User: The target is a lipocalin-like domain-containing protein from Pedobacter: MLKTRLNIFLTIFFLWTLSSCHPLGCSWDFGYTQLKVEPNESKLIGIYILSEKSKSYLKDHGLNPEICILKLNADKSFNLENVPSSISNDDLKGSDGTQNKYGTWSVSCDKSYDCMIELQGTCVVPLCEKDDRISIPITIGDGDECNGIVFEKR

The starting design is a 71-residue minibinder: EMIRLRVSRLSKNQAERLKKLFRSMGIDVSIEEEDGSYILYLRLPKELRNEIIFKIYGIVGKSIHIKEVEE

Co-folded model of the target and the binder:
Amino acid sequence: MLKTRLNIFLTIFFLWTLSSCHPLGCSWDFGYTQLKVEPNESKLIGIYILSEKSKSYLKDHGLNPEICILKLNADKSFNLENVPSSISNDDLKGSDGTQNKYGTWSVSCDKSYDCMIELQGTCVVPLCEKDDRISIPITIGDGDECNGIVFEKR
Amino acid sequence: EMIRLRVSRLSKNQAERLKKLFRSMGIDVSIEEEDGSYILYLRLPKELRNEIIFKIYGIVGKSIHIKEVEE
Repeated sequence: MLKTRLNIFLTIFFLWTLSSCHPLGCSWDFGYTQLKVEPNESKLIGIYILSEKSKSYLKDHGLNPEICILKLNADKSFNLENVPSSISNDDLKGSDGTQNKYGTWSVSCDKSYDCMIELQGTCVVPLCEKDDRISIPITIGDGDECNGIVFEKR
Repeated sequence: EMIRLRVSRLSKNQAERLKKLFRSMGIDVSIEEEDGSYILYLRLPKELRNEIIFKIYGIVGKSIHIKEVEE
């Protein structure tokens, strides 16, 4: 009885100390589940807007989240409008502005690694959902910094 | 047909692990360092592209910053 309660306490304390550690996960993409099966294209096509956390991230960096949009089009083209330059730049430094990007999108799924969406010329990211909404989380930086934005289908 | 892929925003550990993996598979790979960040260049048959992207994801575990580049 006493040992079990002490073990629970030590486990809770250990978890509290780990909460300052980035390897256990990041808050910006919490609650999104990667898709295992490729969804119908009609479910993917449309306009995506930033999650509320992602809007705060942009505001904290002096950017306007209300005009930051991802579009996936039926012809397999995509548009990124007014997105942080840091999501597509190869260099992490000096990425303070916004940019527009255009290209093609595609989805690939793997038995071991689940589904990913490629925005050609920009990135390949896990294809996710939350509350039956398709969601596209994009890491900013090297991921160990726990920075990123999520586009949610409107 | 052969394609060349540029994979950026890698840590040193990720780049070294990917280099070791792909060389063991017989894939032409080179590394460049840029300000503590690492870039891999891969040369591979086009039909292997998706398999290779998923293997990169298996080590990176998040967004992959990749583009097809010319020789």

How does it sit?

Advisor: Every structure and outcome here is a computed prediction, with no binding measurements behind it. On the binder's helix 2, Phe54 rests against target Ser108, Cys109, Asp110, Tyr113 and Met116. Its neighbor Tyr57 meets target Tyr113, Met116 and Pro126 and hydrogen-bonds to Gln34. Binder Ile64 pairs backbones with target Val124, while binder Arg9 and Ser63 hydrogen-bond to target Ser86 and Thr139, respectively. Salt bridges join binder Arg49 to target Glu118 and binder Lys67 to target Asp90.

User: What do S8Y, in a loop, and I64V, on strand 4, do together?

Advisor: The modelled interaction gets much weaker, with no reliable placement for the binder. Ser8 has no lasting target contact, and valine could in principle keep Ile64's backbone bond, so the cause is unclear.

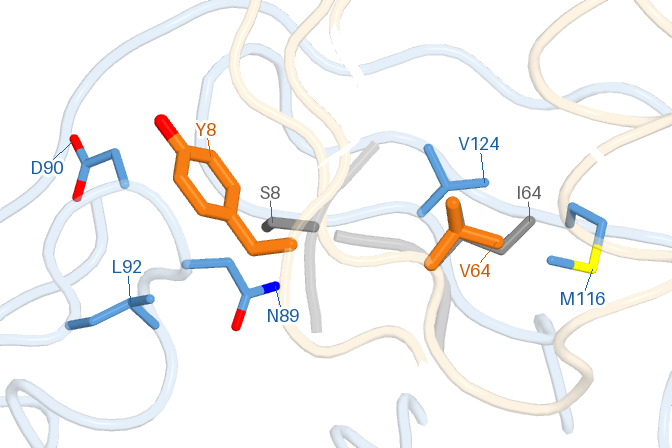
S8Y and I64V near target Asn89, Asp90, Leu92, Met116 and Val124, with old side chains gray, new ones orange and target residues blue. In every panel, a dashed line is a polar contact in that particular model; the description keeps to bonds found in a majority of the models.

User: And Y57P, in helix 2?

Advisor: It greatly weakens the modelled interaction. Proline touches target Met116 and Val124 but loses tyrosine's contacts with Gln34, Tyr113 and Pro126, and the binder shifts. Losing the aromatic ring and straining the helix may both contribute.

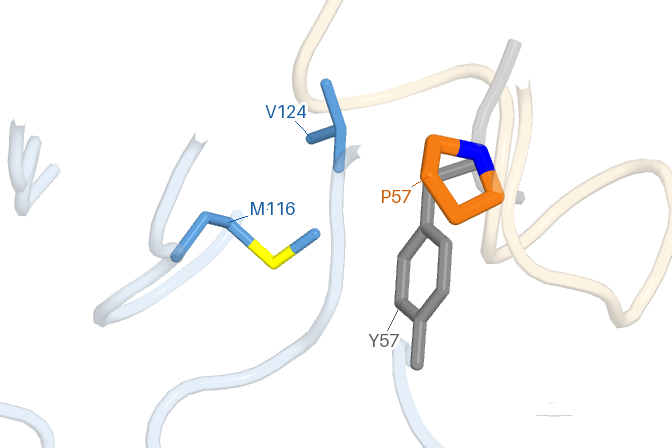
Y57P with target Met116 and Val124, the old binder overlaid on the new pose.

User: What about F54L, on the same helix?

Advisor: The modelled interaction weakens. Leucine keeps target Tyr113 and Met116 but gives up Ser108, Cys109 and Asp110. The binder moves, and its Tyr57 loses the bond to target Gln34. This patch seems to suit a broad, flat ring.

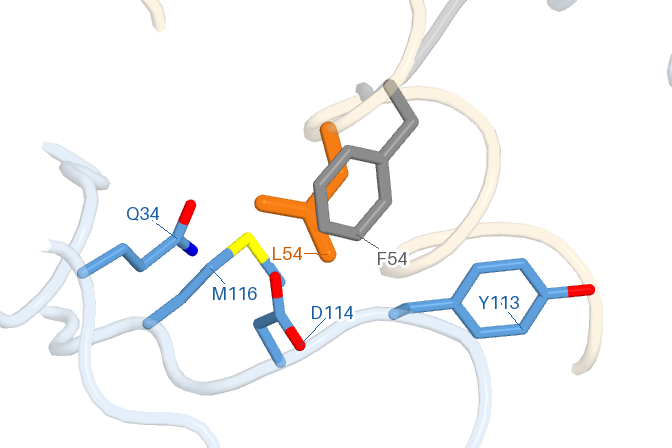
F54L with target Gln34, Tyr113, Asp114 and Met116, the old binder overlaid on the new pose.

User: How does R49Q, also in helix 2, fare?

Advisor: The modelled interaction becomes far weaker, and the binder's position is uncertain. Neutral glutamine cannot replace arginine's salt bridge to target Glu118, which suggests that this charge pair is an anchor.

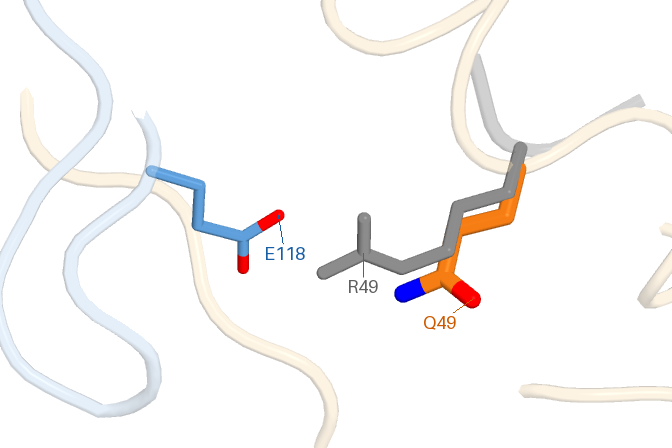
R49Q with target Glu118, the variant overlaid on the earlier pose.

User: Suppose the loop mutation D35Q accompanies F54L?

Advisor: The result is a much weaker modelled interaction, with no dependable pose. Asp35 only grazes target Lys93. Since F54L alone costs less, D35Q may add to the harm, perhaps by removing a mild attraction.

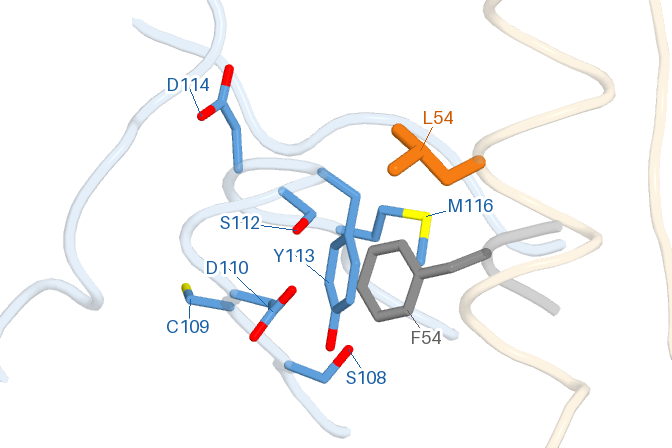
F54L with target Ser108, Cys109, Asp110, Tyr113 and Met116.

User: What happens with N50K, in helix 2?

Advisor: The modelled interaction gets stronger, and this design becomes the incumbent, the best so far. Asparagine hardly reaches target Ser108, whereas lysine lies against it, probably thanks to its longer chain.

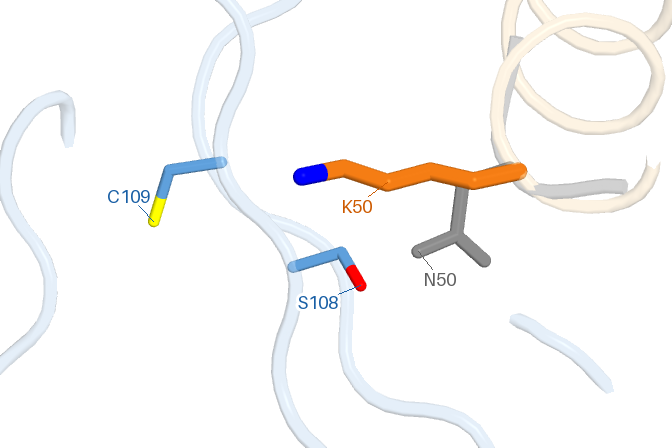
N50K with target Ser108 and Cys109.

User: Next, K62Q in a loop and I66V on strand 4?

Advisor: Against the incumbent, the modelled interaction is far weaker. Gln62, like the lysine, only skims the target around Pro126 and Thr139. Val66 loses isoleucine's light contacts with target Gly121 through Val124 and brushes Asn89 instead. Such faint contacts do not explain so large a drop.

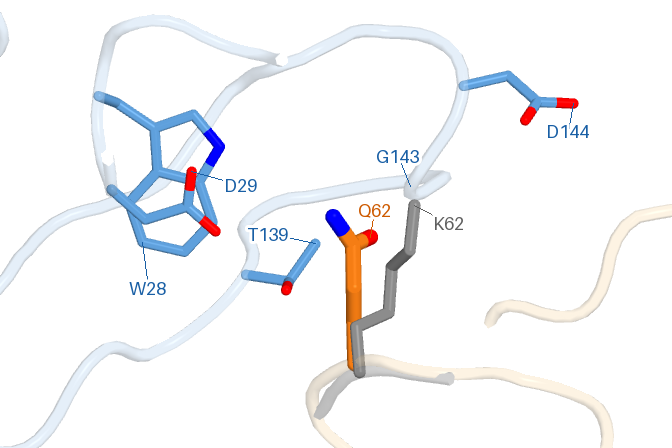
K62Q with target Trp28, Asp29, Thr139, Gly143 and Asp144.

User: What if K50N is combined with I66L?

Advisor: The modelled interaction holds about level, so the incumbent stays. Asn50 gives up the snug contact with target Ser108, and Leu66 lightly meets target Asn89, Glu118, Gly121 and Thr122. Elsewhere, binder Arg6 gains a salt bridge to target Asp91, and binder Ser63 gains hydrogen bonds. Leucine may be offsetting the loss of lysine.

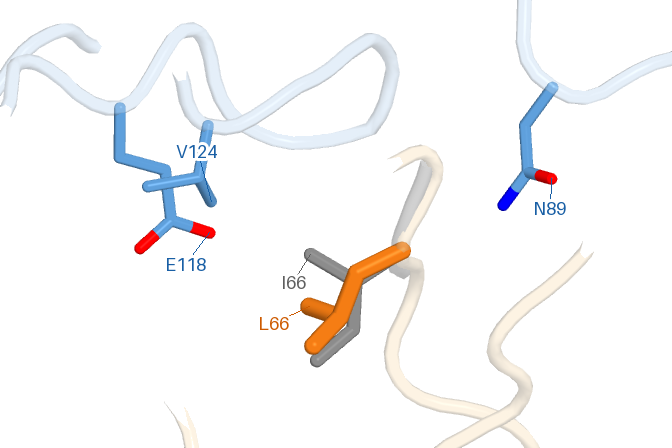
I66L with target Asn89, Glu118 and Val124.

User: And K50E with K62P?

Advisor: They leave the modelled interaction much weaker and the pose unresolved. Glutamate replaces the lysine on target Ser108 with a negative charge facing an acidic region, while proline constrains the loop. Either could be responsible.

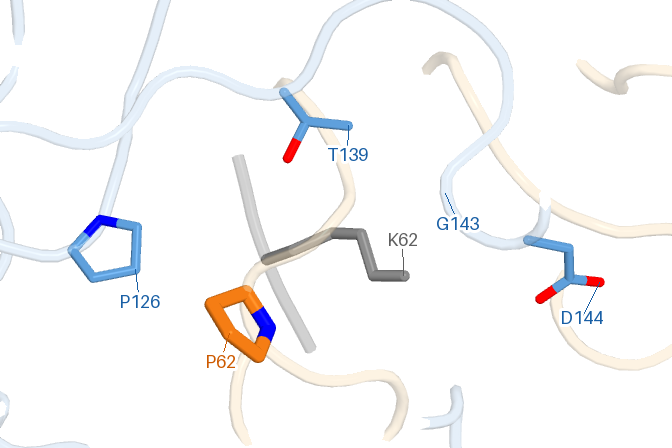
K62P with target Pro126, Thr139, Gly143 and Asp144.

User: What does K62R do alone?

Advisor: The modelled interaction is essentially unchanged, and the incumbent remains. Arginine keeps the positive charge and settles against target Cys26, where lysine makes only glancing contacts nearby. The new contact brings no evident benefit.

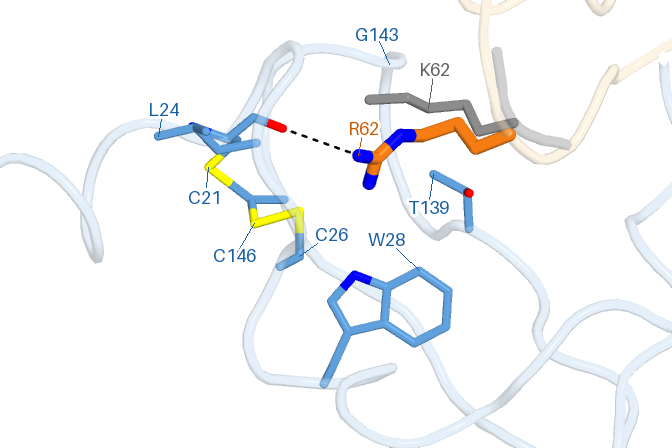
K62R with target Cys21, Leu24, Cys26, Trp28 and Thr139.

User: How about R6Q on strand 1 with H65K on strand 4?

Advisor: The modelled interaction weakens sharply, and no convincing pose emerges. In the incumbent, Arg6 forms a salt bridge with target Asp90, while His65 sits loosely by target Ile87, Thr122 and Thr139. The lost bridge is a plausible cause, but this step cannot separate the mutations.

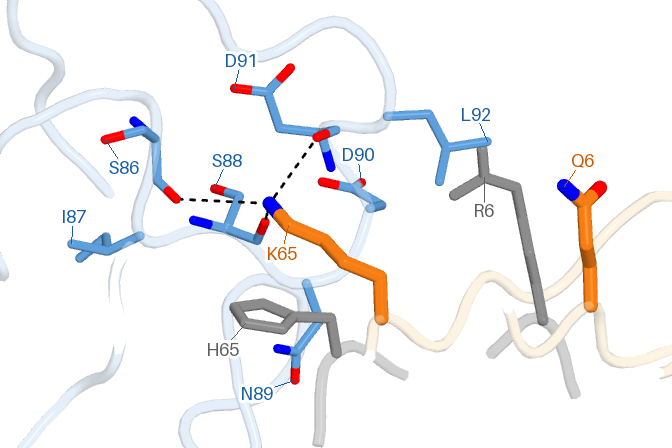
R6Q and H65K with target Ser86 through Leu92.

User: And I53V with F54L, side by side in helix 2?

Advisor: Much weaker is the prediction for this interaction, with no trustworthy placement. Ile53 presses on target Val124, next to Phe54's patch. Shrinking both probably leaves too little hydrophobic surface to seat the helix.

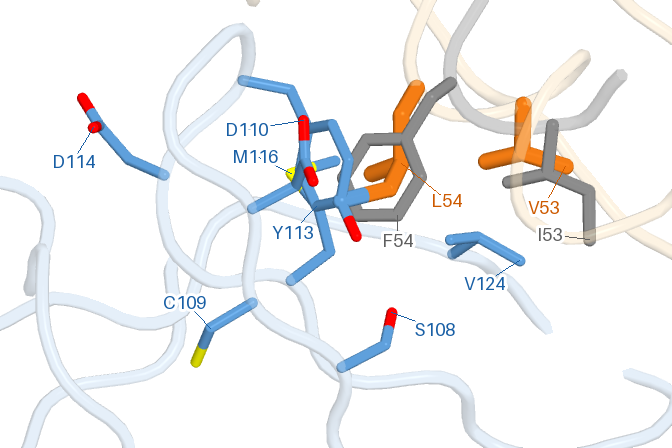
I53V and F54L with target Ser108, Tyr113, Met116 and Val124.

User: What comes of the loop mutation S11K with I66L?

Advisor: The modelled interaction strengthens, making this the incumbent. Serine scarcely reaches target Asp144, but lysine lies against it and forms a salt bridge. Leu66 just brushes target Glu118, and binder Ile53 loses its contact with target Val124. The bridge is an appealing explanation, though leucine may contribute too.

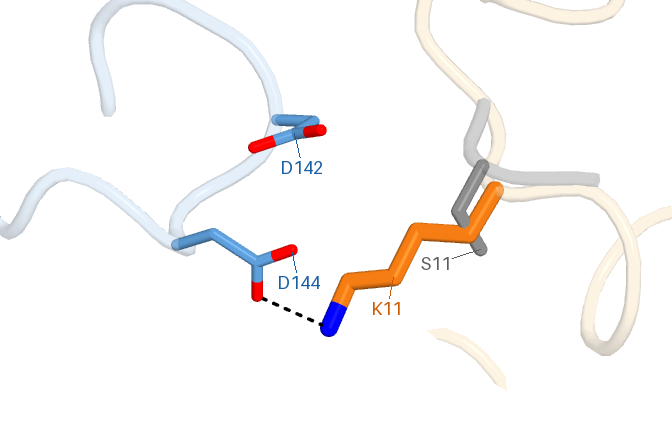
S11K with target Asp142 and Asp144.

User: What about K62G and S63T, in the loop before strand 4?

Advisor: This step gives a stronger modelled interaction and is carried forward. Threonine keeps serine's hydrogen bonds to target Thr139 and adds contact with Val125, plausibly through its extra methyl group. Gly62 stays only loosely near target Val124 and Pro126. Binder Ile64 and Leu66 now nestle against target Val124, although some contacts fade, including binder Arg9's with target Gly141. Neither mutation can take the credit alone.

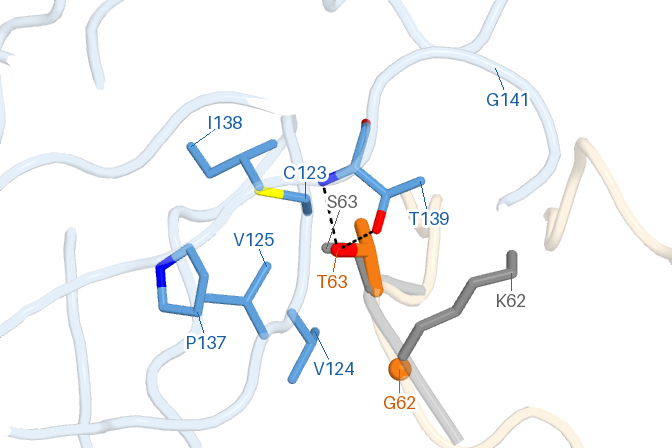
K62G and S63T with target Val124, Val125, Pro137 and Thr139.

User: And G58E, in helix 2?

Advisor: The modelled interaction gets weaker. Glycine lies just within reach of target Tyr113, while glutamate leans on it and adds a hydrogen bond. Those gains do not explain the result, but placing a negative charge near target Asp110 and Asp114 may cost more than they return.

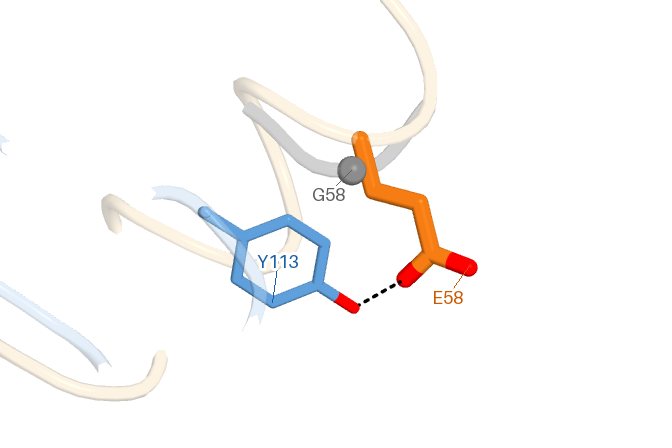
G58E with target Tyr113.

User: What if E34K, on strand 2, joins G58E?

Advisor: Again the modelled interaction is weaker than the incumbent's. Neither glutamate nor lysine at position 34 keeps a contact with the target, and Glu58 meets target Tyr113 as before. The charge reversal does not rescue G58E.

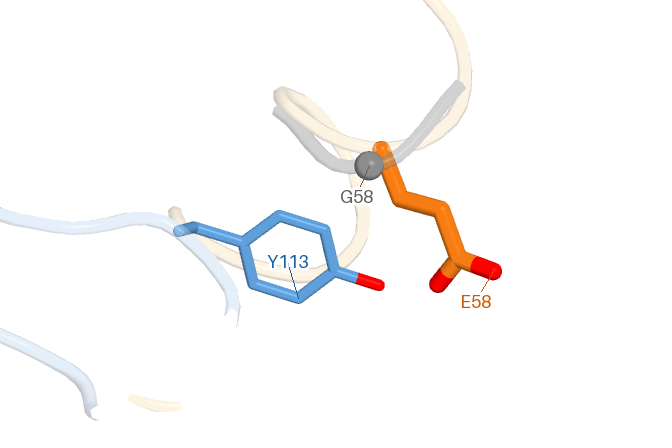
G58E with target Tyr113, in the variant that also carries E34K.

User: Which design comes out best, and what does this target want?

Advisor: The best carries S11K, N50K, K62G, S63T and I66L: EMIRLRVSRLKKNQAERLKKLFRSMGIDVSIEEEDGSYILYLRLPKELRKEIIFKIYGIVGGTIHLKEVEE

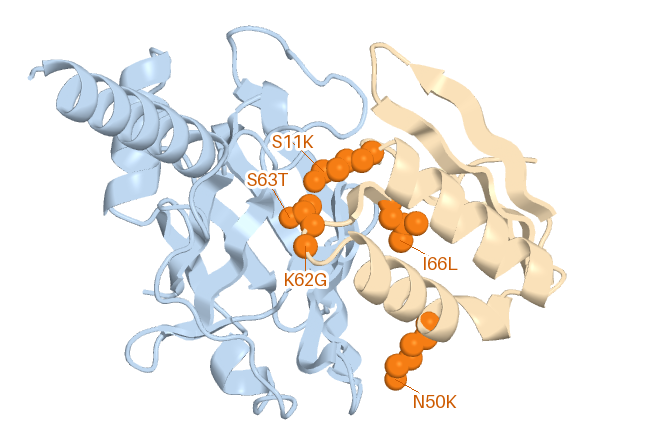
The final complex, with the target pale blue, the binder pale orange and side chains that differ from the start as orange spheres.

Its modelled interaction is far stronger than the starting design's, and its interface is predicted with confidence.

The predictions favor aromatic rings at binder positions 54 and 57, covering target Tyr113 and Met116. They also favor positive side chains facing the target's acids: Arg49 for Glu118 and, with less direct evidence, Lys11 for Asp144 and Arg6 and Lys67 for Asp90. Lysine's reach suits position 50, beside target Ser108.

The best design also places a small hydroxyl side chain, Thr63, against target Thr139, and hydrophobic Ile64 and Leu66 against target Val124, with Ile64 pairing backbones. Its Arg9 hydrogen-bonds to the backbone of target Ser86 and Ser88.

The predictions argue against shrinking Phe54, neutralizing Arg49, or putting proline at 57 or glutamate at 58. Added contacts alone do not guarantee a stronger modelled interaction.